# A Nanobody on a Helical Bacterial Surface: The DUF4248 Domain Case

The target is a bacterial DUF4248 domain-containing protein. The binder is a nanobody, a single antibody domain with three variable loops (CDR1 to CDR3) on a framework. Every structure and binding outcome described here comes from a prediction model, not from a laboratory measurement. Residues are numbered sequentially along each chain shown.

Target sequence: MENSLNQNKVWGWGELALMYFPNISQKSATMQLLKWIRVSDELVGQLEKSGWHPGKKYLTPRQKDYIVGHLGEP

Starting design: QVQLQESGGGLVQAGGSLRLSCAGSGRTDSINSMAWFRQAPGKEREFVSSIIVPTGRTVYRDSVKGRFTIARDNAANAVYLQMNSLKPEDTAVYYCAAYDDSTDELYWGQGTQVTVSS

Structure prediction before any mutation:
């Protein structure tokens, strides 16, 4: 069970991808999530400005919130 | 390569409903997910909803939750978007997309126009 203090959790990139695309390999899930993200120049810009790029293993809470704000809750 | 064709767009009054269809043909056996995006004039294409082919799991942009429903045909080549309680801000060209797991590529339809009048 996720605890009530988890709103500032540092998320694994693969962890978030598997929440959007469960029951497949983490590699496939991350490739799909990246393709969905890259459709939006605004989202890419928000992520890049905040220091995230392909290859980073972790997301800050703000980076996770950018993704969820554009794609909806997984 | 998968080919995608949208249909079902049109003009509808605010509060109304519309059902979009996306038919897939060609190579479809490695499609892992299908999605709807939309693009309003002067804006970038934005995510609306997706469905994971193996599991049926769905995701929705927050602004359409509770109003739109994505569903997939048992034939595995088609996806639908039921749009209820339509608002003028839903006016856009709606695009179907499919992710091919074997090529790691997104494939797009040509789009179908939805216009919601107030």
């Amino acid at each position: 069970m996720e605890n009530s203090l988890n709103q500032n959790k540092v998320w694994g990139w693969g962890e978030l991808a598997l929440m959007y695309f469960p029951n497949i390999s983490q590699k496939s899930a991350t490739m799909q999530l990246l393709k969905w993200i890259r459709v939006s120049d605004e989202l890419v810009g928000q992520l890049e400005k905040s220091g995230w790029h392909p290859g980073k293993k972790y997301l800050t809470p703000r980076q996770k919130d950018y993704i969820v704000g554009h794609l909806g809750e997984p | 390569q998968v080919q995608l064709q949208e249909s079902g767009g049109g003009l509808v009054q605010a509060g109304g409903s519309l059902r979009l269809s996306c038919a897939g043909s060609g190579r479809t056996d490695s499609i892992n997910s299908m999605a709807w995006f939309r693009q309003a004039p002067g804006k970038e294409r934005e995510f609306v909803s997706s469905i994971i082919v193996p599991t049926g799991r769905t995701v929705y942009r927050d602004s359409v939750k509770g109003r739109f429903t994505i569903a997939r045909d048992n034939a595995a080549n088609a996806v639908y978007l039921q749009m209820n309680s339509l608002k003028p801000e839903d006016t856009a060209v709606y695009y179907c997309a499919a992710y091919d797991d074997s090529t790691d590529e997104l494939y797009w339809g040509q789009g179908t126009q939805v216009t919601v009048s107030s």

In the starting model, CDR3 lies along the target helix that carries Met31, Gln32, Lys35 and Trp36. Its Tyr99 and Leu106 cover that surface, and its Glu105 forms a salt bridge with target Lys35. CDR1 meets Gln32 and Trp36, while CDR2 reaches the target's Phe21 to Asn23 loop and its tail at Pro74. The binder's framework takes part too: Phe37, Arg45 and Trp108 rest against target Val39, and Phe47 against Leu71. Glu44 hydrogen-bonds near Ser40 but sits close to the like-charged Asp41 and Glu42.

Each candidate below is compared with the parent sequence, the best design so far.

## 1. Leu106 to His

Leu106, in CDR3, packs against target Lys35 and Trp36. This swap replaces a nonpolar side chain with a polar ring.

The candidate is a far poorer predicted binder, and the parent sequence stands. The model finds no reliable placement for His106, so its contacts cannot be read. Histidine is probably too polar to replace leucine against tryptophan.

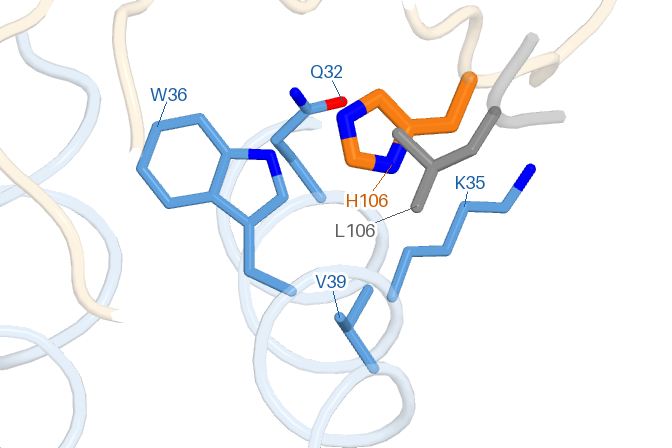
Leu106 to His near target Gln32, Lys35, Trp36 and Val39, with the old side chain gray, the new one orange and the target's residues blue. These views use one predicted model apiece and draw its polar contacts as dashes; a bond that most other predictions lack is treated as absent in the text.

## 2. Tyr99 to Trp

Tyr99, also in CDR3, lies against target Gln32 and Lys35. The swap keeps an aromatic side chain but makes it bulkier.

The modelled interaction gets much weaker, and the parent sequence is kept. Trp99 has no dependable position in the model. Its extra bulk may be hard to fit here.

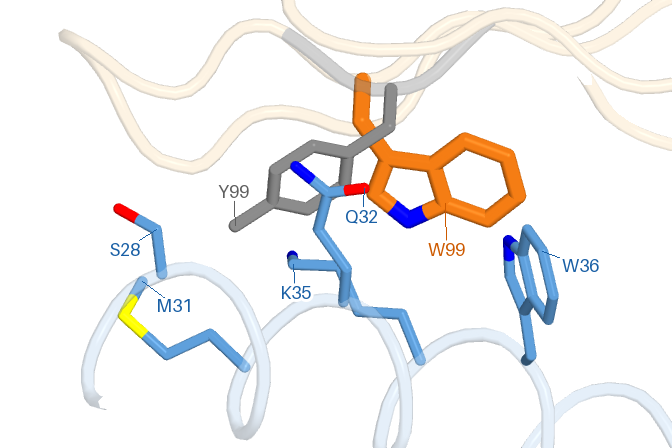
Tyr99 to Trp near target Ser28, Met31, Gln32, Lys35 and Trp36.

## 3. Tyr99 to Gln

The same tyrosine is now exchanged for a smaller, polar, non-aromatic side chain.

This candidate is a poorer predicted binder, so the parent sequence is unchanged. Gln99 touches target Gln32 and Trp36 but no longer Lys35. Elsewhere, binder Asn32 and Ser33 lose their hydrogen bonds to target Gln32, and Ala35 loses Trp36, although Phe47 and Ser50 gain contact with that tryptophan. Losing the aromatic ring is a likely cause.

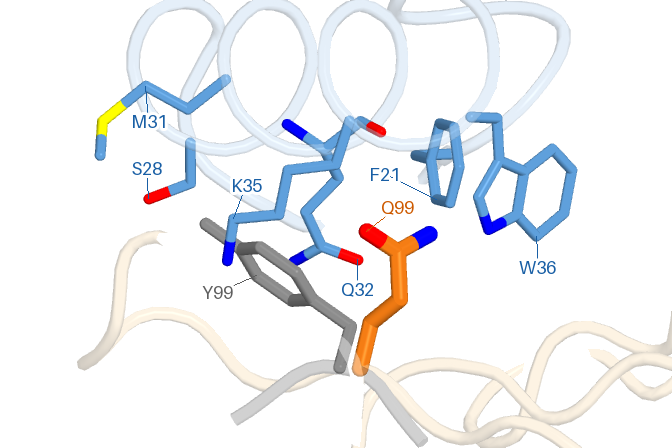
Tyr99 to Gln near target Phe21, Ser28, Met31, Gln32, Lys35 and Trp36.

## 4. Ala35 to Trp, with Arg57 to Leu

Ala35, in CDR1, packs on target Trp36. Arg57, in CDR2, uses its side chain to hydrogen-bond to the target's backbone at Pro74.

Together the swaps give a far poorer predicted binder, and the parent sequence carries on. Neither new side chain is placed with confidence. Trp35 is much larger than alanine and may crowd the interface, but the pair cannot be separated.

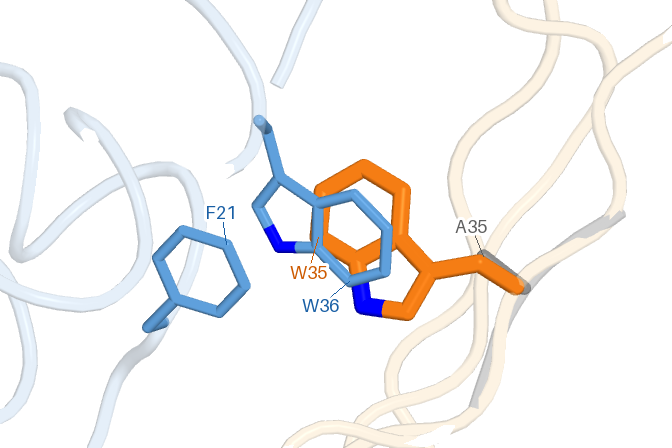
Ala35 to Trp, laid onto the earlier design's pose, near target Phe21 and Trp36.

## 5. Arg57 to His

Here Arg57 changes alone, from a long, charged side chain to a shorter ring. The arginine's link to the target is again its hydrogen bond to the backbone at Pro74.

The candidate is a better predicted binder and becomes the parent sequence. His57 packs on target Pro22 instead. Three contacts fade elsewhere: Thr55 with Asn23, Ala97 with Trp36, and Leu106 with Lys35. The listed contacts therefore do not fully explain the gain, though the shorter side chain may suit the Pro22 surface.

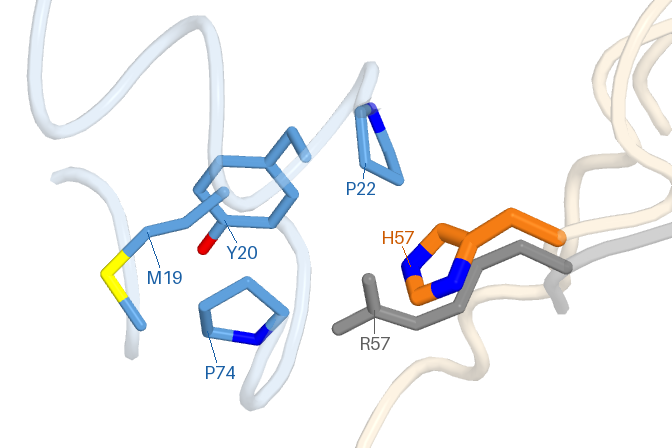
Arg57 to His near target Met19, Tyr20, Pro22 and Pro74.

## 6. Ser50 to Ile, with His57 to Tyr

Ser50, in CDR2, has no lasting contact with the target. His57 packs on target Pro22.

The modelled interaction gets much weaker, and His57 stays in the parent sequence. Neither Ile50 nor Tyr57 settles into a trustworthy position. Both are larger than the residues they replace, so crowding is possible, but the blame cannot be divided.

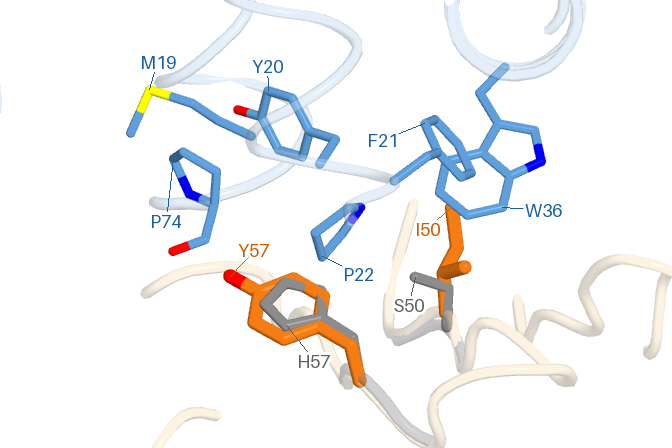
Ser50 to Ile and His57 to Tyr, laid onto the earlier design's pose, near target Met19, Tyr20, Phe21, Pro22, Trp36 and Pro74.

## 7. Ser33 to Met

Ser33, in CDR1, hydrogen-bonds to target Gln32. Methionine is longer and nonpolar.

This is a far poorer predicted binder, and the parent sequence remains. The model cannot place Met33 reliably. Its side chain has no good way to replace serine's hydrogen bond, which may be part of the cost.

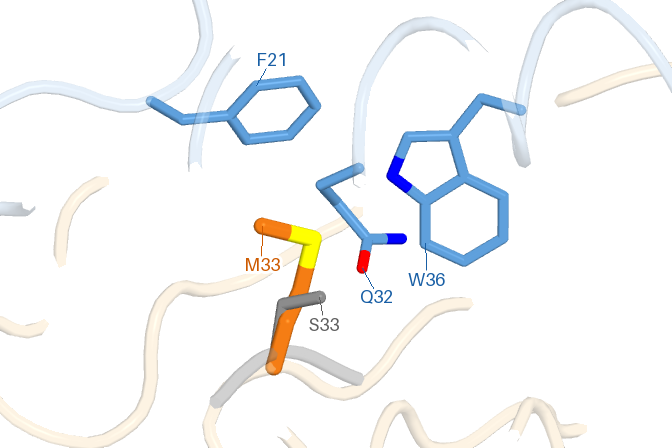
Ser33 to Met near target Phe21, Gln32 and Trp36.

## 8. Ser33 to Tyr, with Ser50 to Glu

Ser33 again starts with its hydrogen bond to target Gln32, and Ser50 with no lasting contact. One swap adds a large aromatic ring, the other a negative charge.

The pair makes a far poorer predicted binder, leaving the parent sequence in place. Neither new residue has a clear pose. Tyrosine can still hydrogen-bond, so its size may be the difficulty, but Glu50 could be equally responsible.

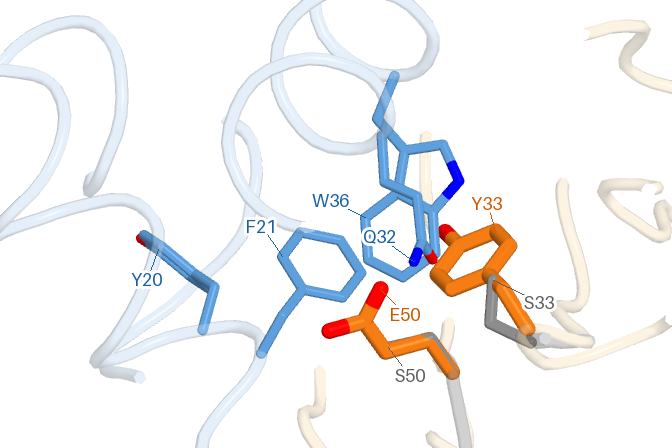
Ser33 to Tyr and Ser50 to Glu, laid onto the earlier design's pose, near target Tyr20, Phe21, Gln32 and Trp36.

## 9. His57 to Leu, with Asp101 to Ser

His57 packs on target Pro22. Asp101, in CDR3, hydrogen-bonds to target Ser28.

The modelled interaction gets much weaker, and neither swap is adopted. Leu57 still covers Pro22, but Ser101 has no stable contact. Some packing appears elsewhere, including Ala97 on Trp36 and Leu106 on Lys35, without rescuing the candidate. The lost Asp101 hydrogen bond may matter, though Leu57 is not cleared.

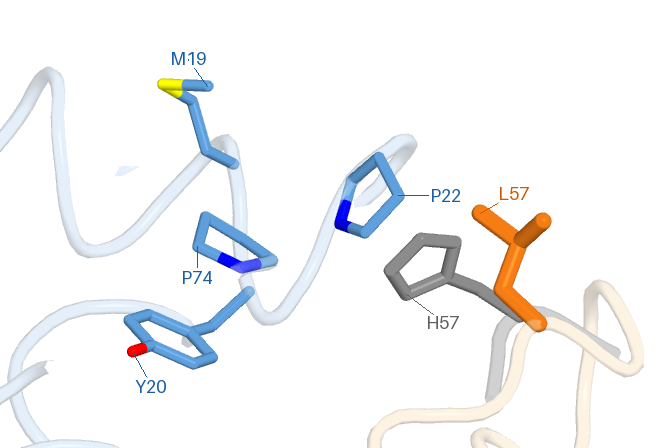
His57 to Leu near target Met19, Tyr20, Pro22 and Pro74.

## 10. Ser33 to Ile

Ser33, bonded to target Gln32, is exchanged for a branched, nonpolar residue.

The result is a far poorer predicted binder, and Ser33 remains in the parent sequence. Ile33 is well placed and packs on target Phe21, Gln32 and Trp36, yet the hydrogen bonds from both position 33 and neighboring Asn32 to Gln32 disappear. Added packing apparently does not repay the lost polar contacts.

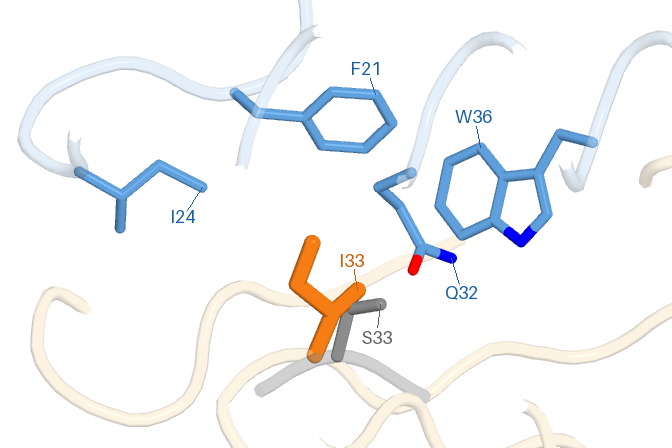
Ser33 to Ile near target Phe21, Ile24, Gln32 and Trp36.

## 11. Ser33 to Asn, with Val59 to Pro

Ser33 holds target Gln32 through its hydrogen bond, while Val59, in CDR2, packs on target Tyr20.

Together these swaps yield a far poorer predicted binder, so the parent sequence persists. Neither Asn33 nor Pro59 is confidently positioned. Proline restricts the backbone and may disturb CDR2, but the larger Asn33 could also contribute.

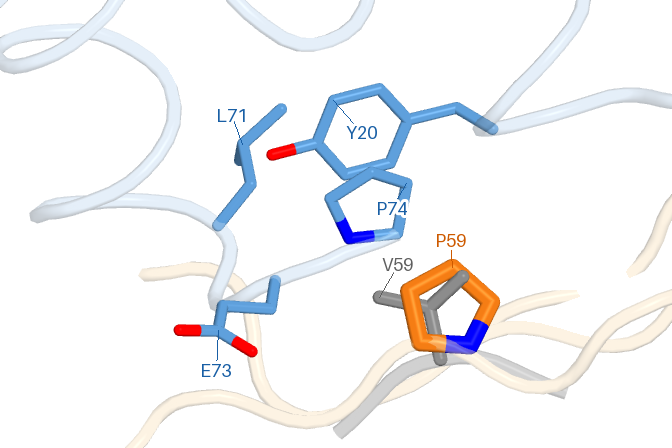
Val59 to Pro near target Tyr20, Leu71, Glu73 and Pro74.

## 12. Asn32 to Tyr, with Thr55 to Ile

Asn32, in CDR1, packs on and hydrogen-bonds to target Gln32. Thr55, in CDR2, only grazes target Pro22 and Asn23.

The candidate is a far poorer predicted binder, and both original residues stay. Tyr32 turns to target Phe21 and Ile24, with side-chain hydrogen bonds to the backbone at Phe21 and Pro22. Ile55 makes no firmer contact than threonine did. Meanwhile, CDR3 loses Asp101's bond to Ser28 and Asp104's backbone bond to Lys35, which may outweigh the gains.

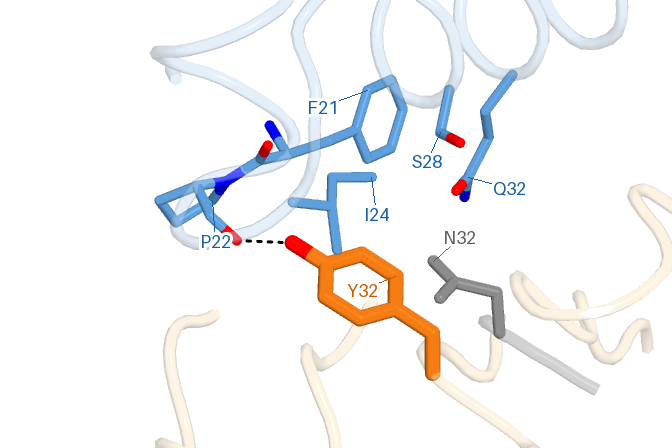
Asn32 to Tyr near target Phe21, Pro22, Ile24, Ser28 and Gln32.

## 13. Asn32 to Leu, with Thr55 to Asp

The same positions change again: Asn32, which engages target Gln32, and Thr55, which makes only slight contact with Pro22 and Asn23.

This pair is a better predicted binder, and both swaps enter the parent sequence. Leu32 packs on target Ile24, a nonpolar match, while Asp55 hydrogen-bonds to Asn23. His57 also gains a side-chain hydrogen bond to the backbone at Met19, and Val59 reaches Pro74. These contacts plausibly help, but the two swaps' shares are unknown.

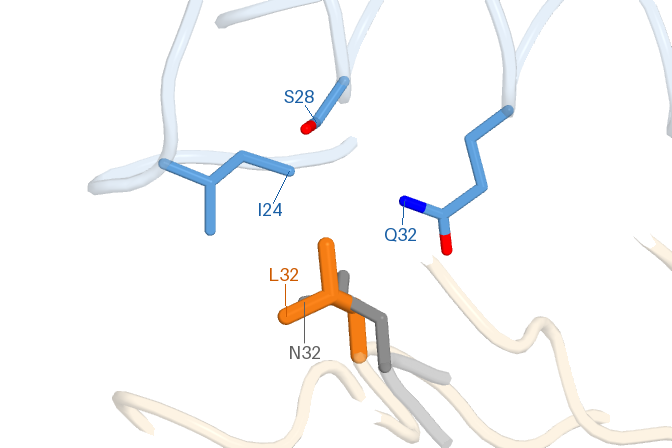
Asn32 to Leu near target Ile24, Ser28 and Gln32.

## 14. Asp55 to Thr, with Asp101 to Tyr

Asp55 hydrogen-bonds to target Asn23, and Asp101 to target Ser28. The first swap restores the starting residue; the second replaces a charged side chain with a large aromatic one.

The modelled interaction gets much weaker, and both aspartates are retained. Thr55 makes only marginal contact, and Tyr101 finds no steady partner. His57 and Val59 also lose their recent gains at Met19 and Pro74. Losing two polar contacts offers a plausible, shared explanation.

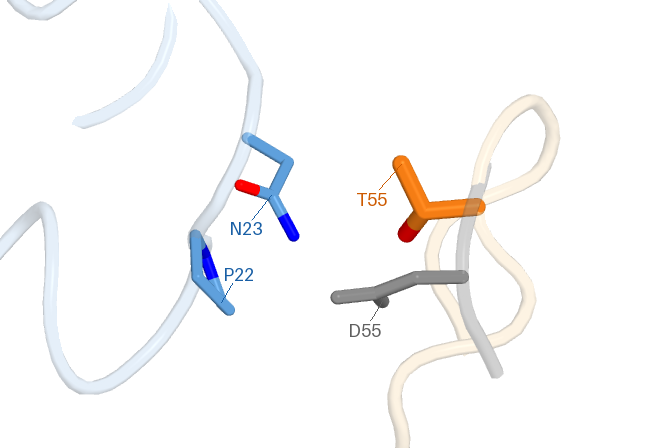
Asp55 to Thr near target Pro22 and Asn23.

## 15. Ile52 to Thr, with Asp104 to Glu

Ile52, in CDR2, packs on target Phe21, Pro22 and Ile24. Asp104, in CDR3, packs on Met31, and its backbone hydrogen-bonds to Lys35.

The candidate is a better predicted binder and becomes the parent sequence. Thr52 keeps only Phe21, but Glu104 retains its earlier contacts and adds a salt bridge with target Lys27. Glu105 regains its salt bridge with Lys35. Glutamate's longer acidic side chain probably suits this lysine-bearing helix, though Thr52's effect is not isolated.

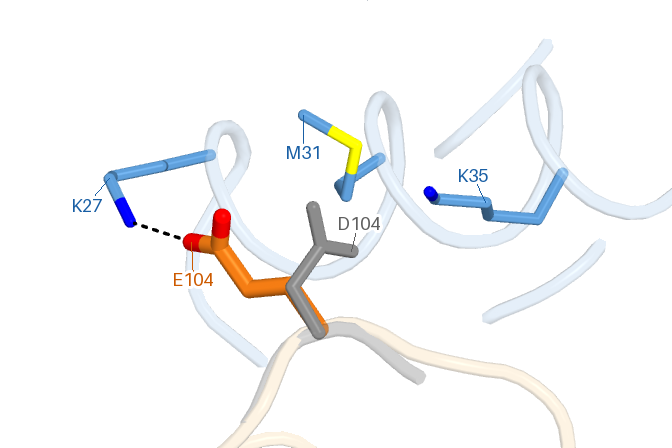
Asp104 to Glu near target Lys27, Met31 and Lys35.

## 16. Ala35 to Arg, with Thr52 to Ser

Ala35 makes light contact with target Trp36, and Thr52 packs on target Phe21.

The swaps produce a far poorer predicted binder, and the parent sequence is unaltered. The model is unsure where either new side chain goes. Arginine brings both bulk and charge to alanine's place, a likely problem, but Ser52 may also play a part.

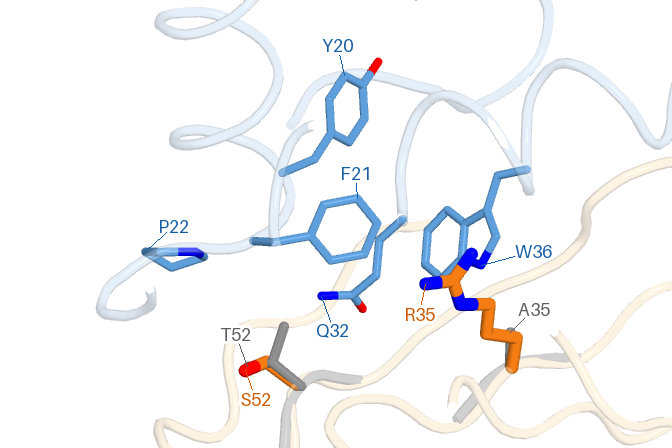
Ala35 to Arg and Thr52 to Ser, laid onto the earlier design's pose, near target Tyr20, Phe21, Pro22, Gln32 and Trp36.

## The best design

The best design is the candidate from trial 15, with Leu32, Thr52, Asp55, His57 and Glu104. It is a far better predicted binder than the starting design, and its modelled interface is confident.

Final design: QVQLQESGGGLVQAGGSLRLSCAGSGRTDSILSMAWFRQAPGKEREFVSSITVPDGHTVYRDSVKGRFTIARDNAANAVYLQMNSLKPEDTAVYYCAAYDDSTEELYWGQGTQVTVSS

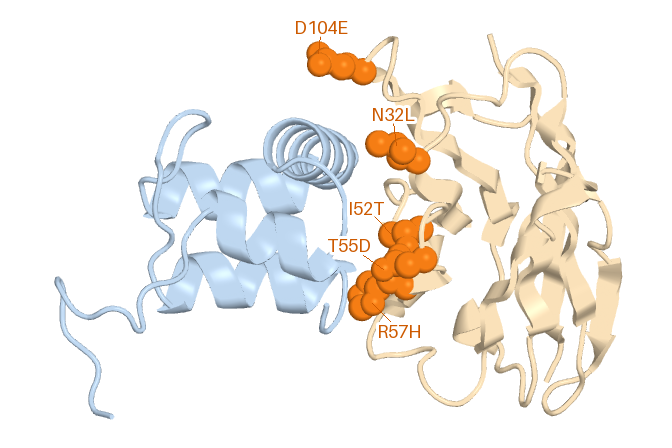
The whole final complex, with the target pale blue, the binder pale orange and the side chains that differ from the start shown as orange spheres.

## What this target wants from a binder

The predictions favor a CDR3 that matches the target helix with both aromatic and acidic groups. Tyrosine is the best residue tried at 99, and leucine outperforms histidine at 106. Acidic residues at 104 and 105 face Lys27 and Lys35, although 105 is never varied. Aspartate at 101 is worth keeping for Ser28, with the caution that both replacements came with another swap.

In CDR1, the predictions favor a small, polar serine at 33: methionine and isoleucine each fail alone. Alanine at 35 also looks best left small, though its larger replacements were tested only in pairs. Leucine at 32 suits Ile24 when paired with Asp55.

In CDR2, histidine at 57 is favored over arginine, while tyrosine and leucine appear only in poorer pairs. Aspartate at 55 offers a polar partner for Asn23, and threonine at 52 is compatible with Phe21. The framework contacts around Val39 and Leu71 persist in the best model, but no swap tests them.

The main things to avoid are greasy replacements at 33 and the loss of tyrosine at 99 or leucine at 106. Extra bulk at 35 is a more tentative warning. More contact is not enough by itself: Ile33 gains packing and still gives a much weaker predicted interaction.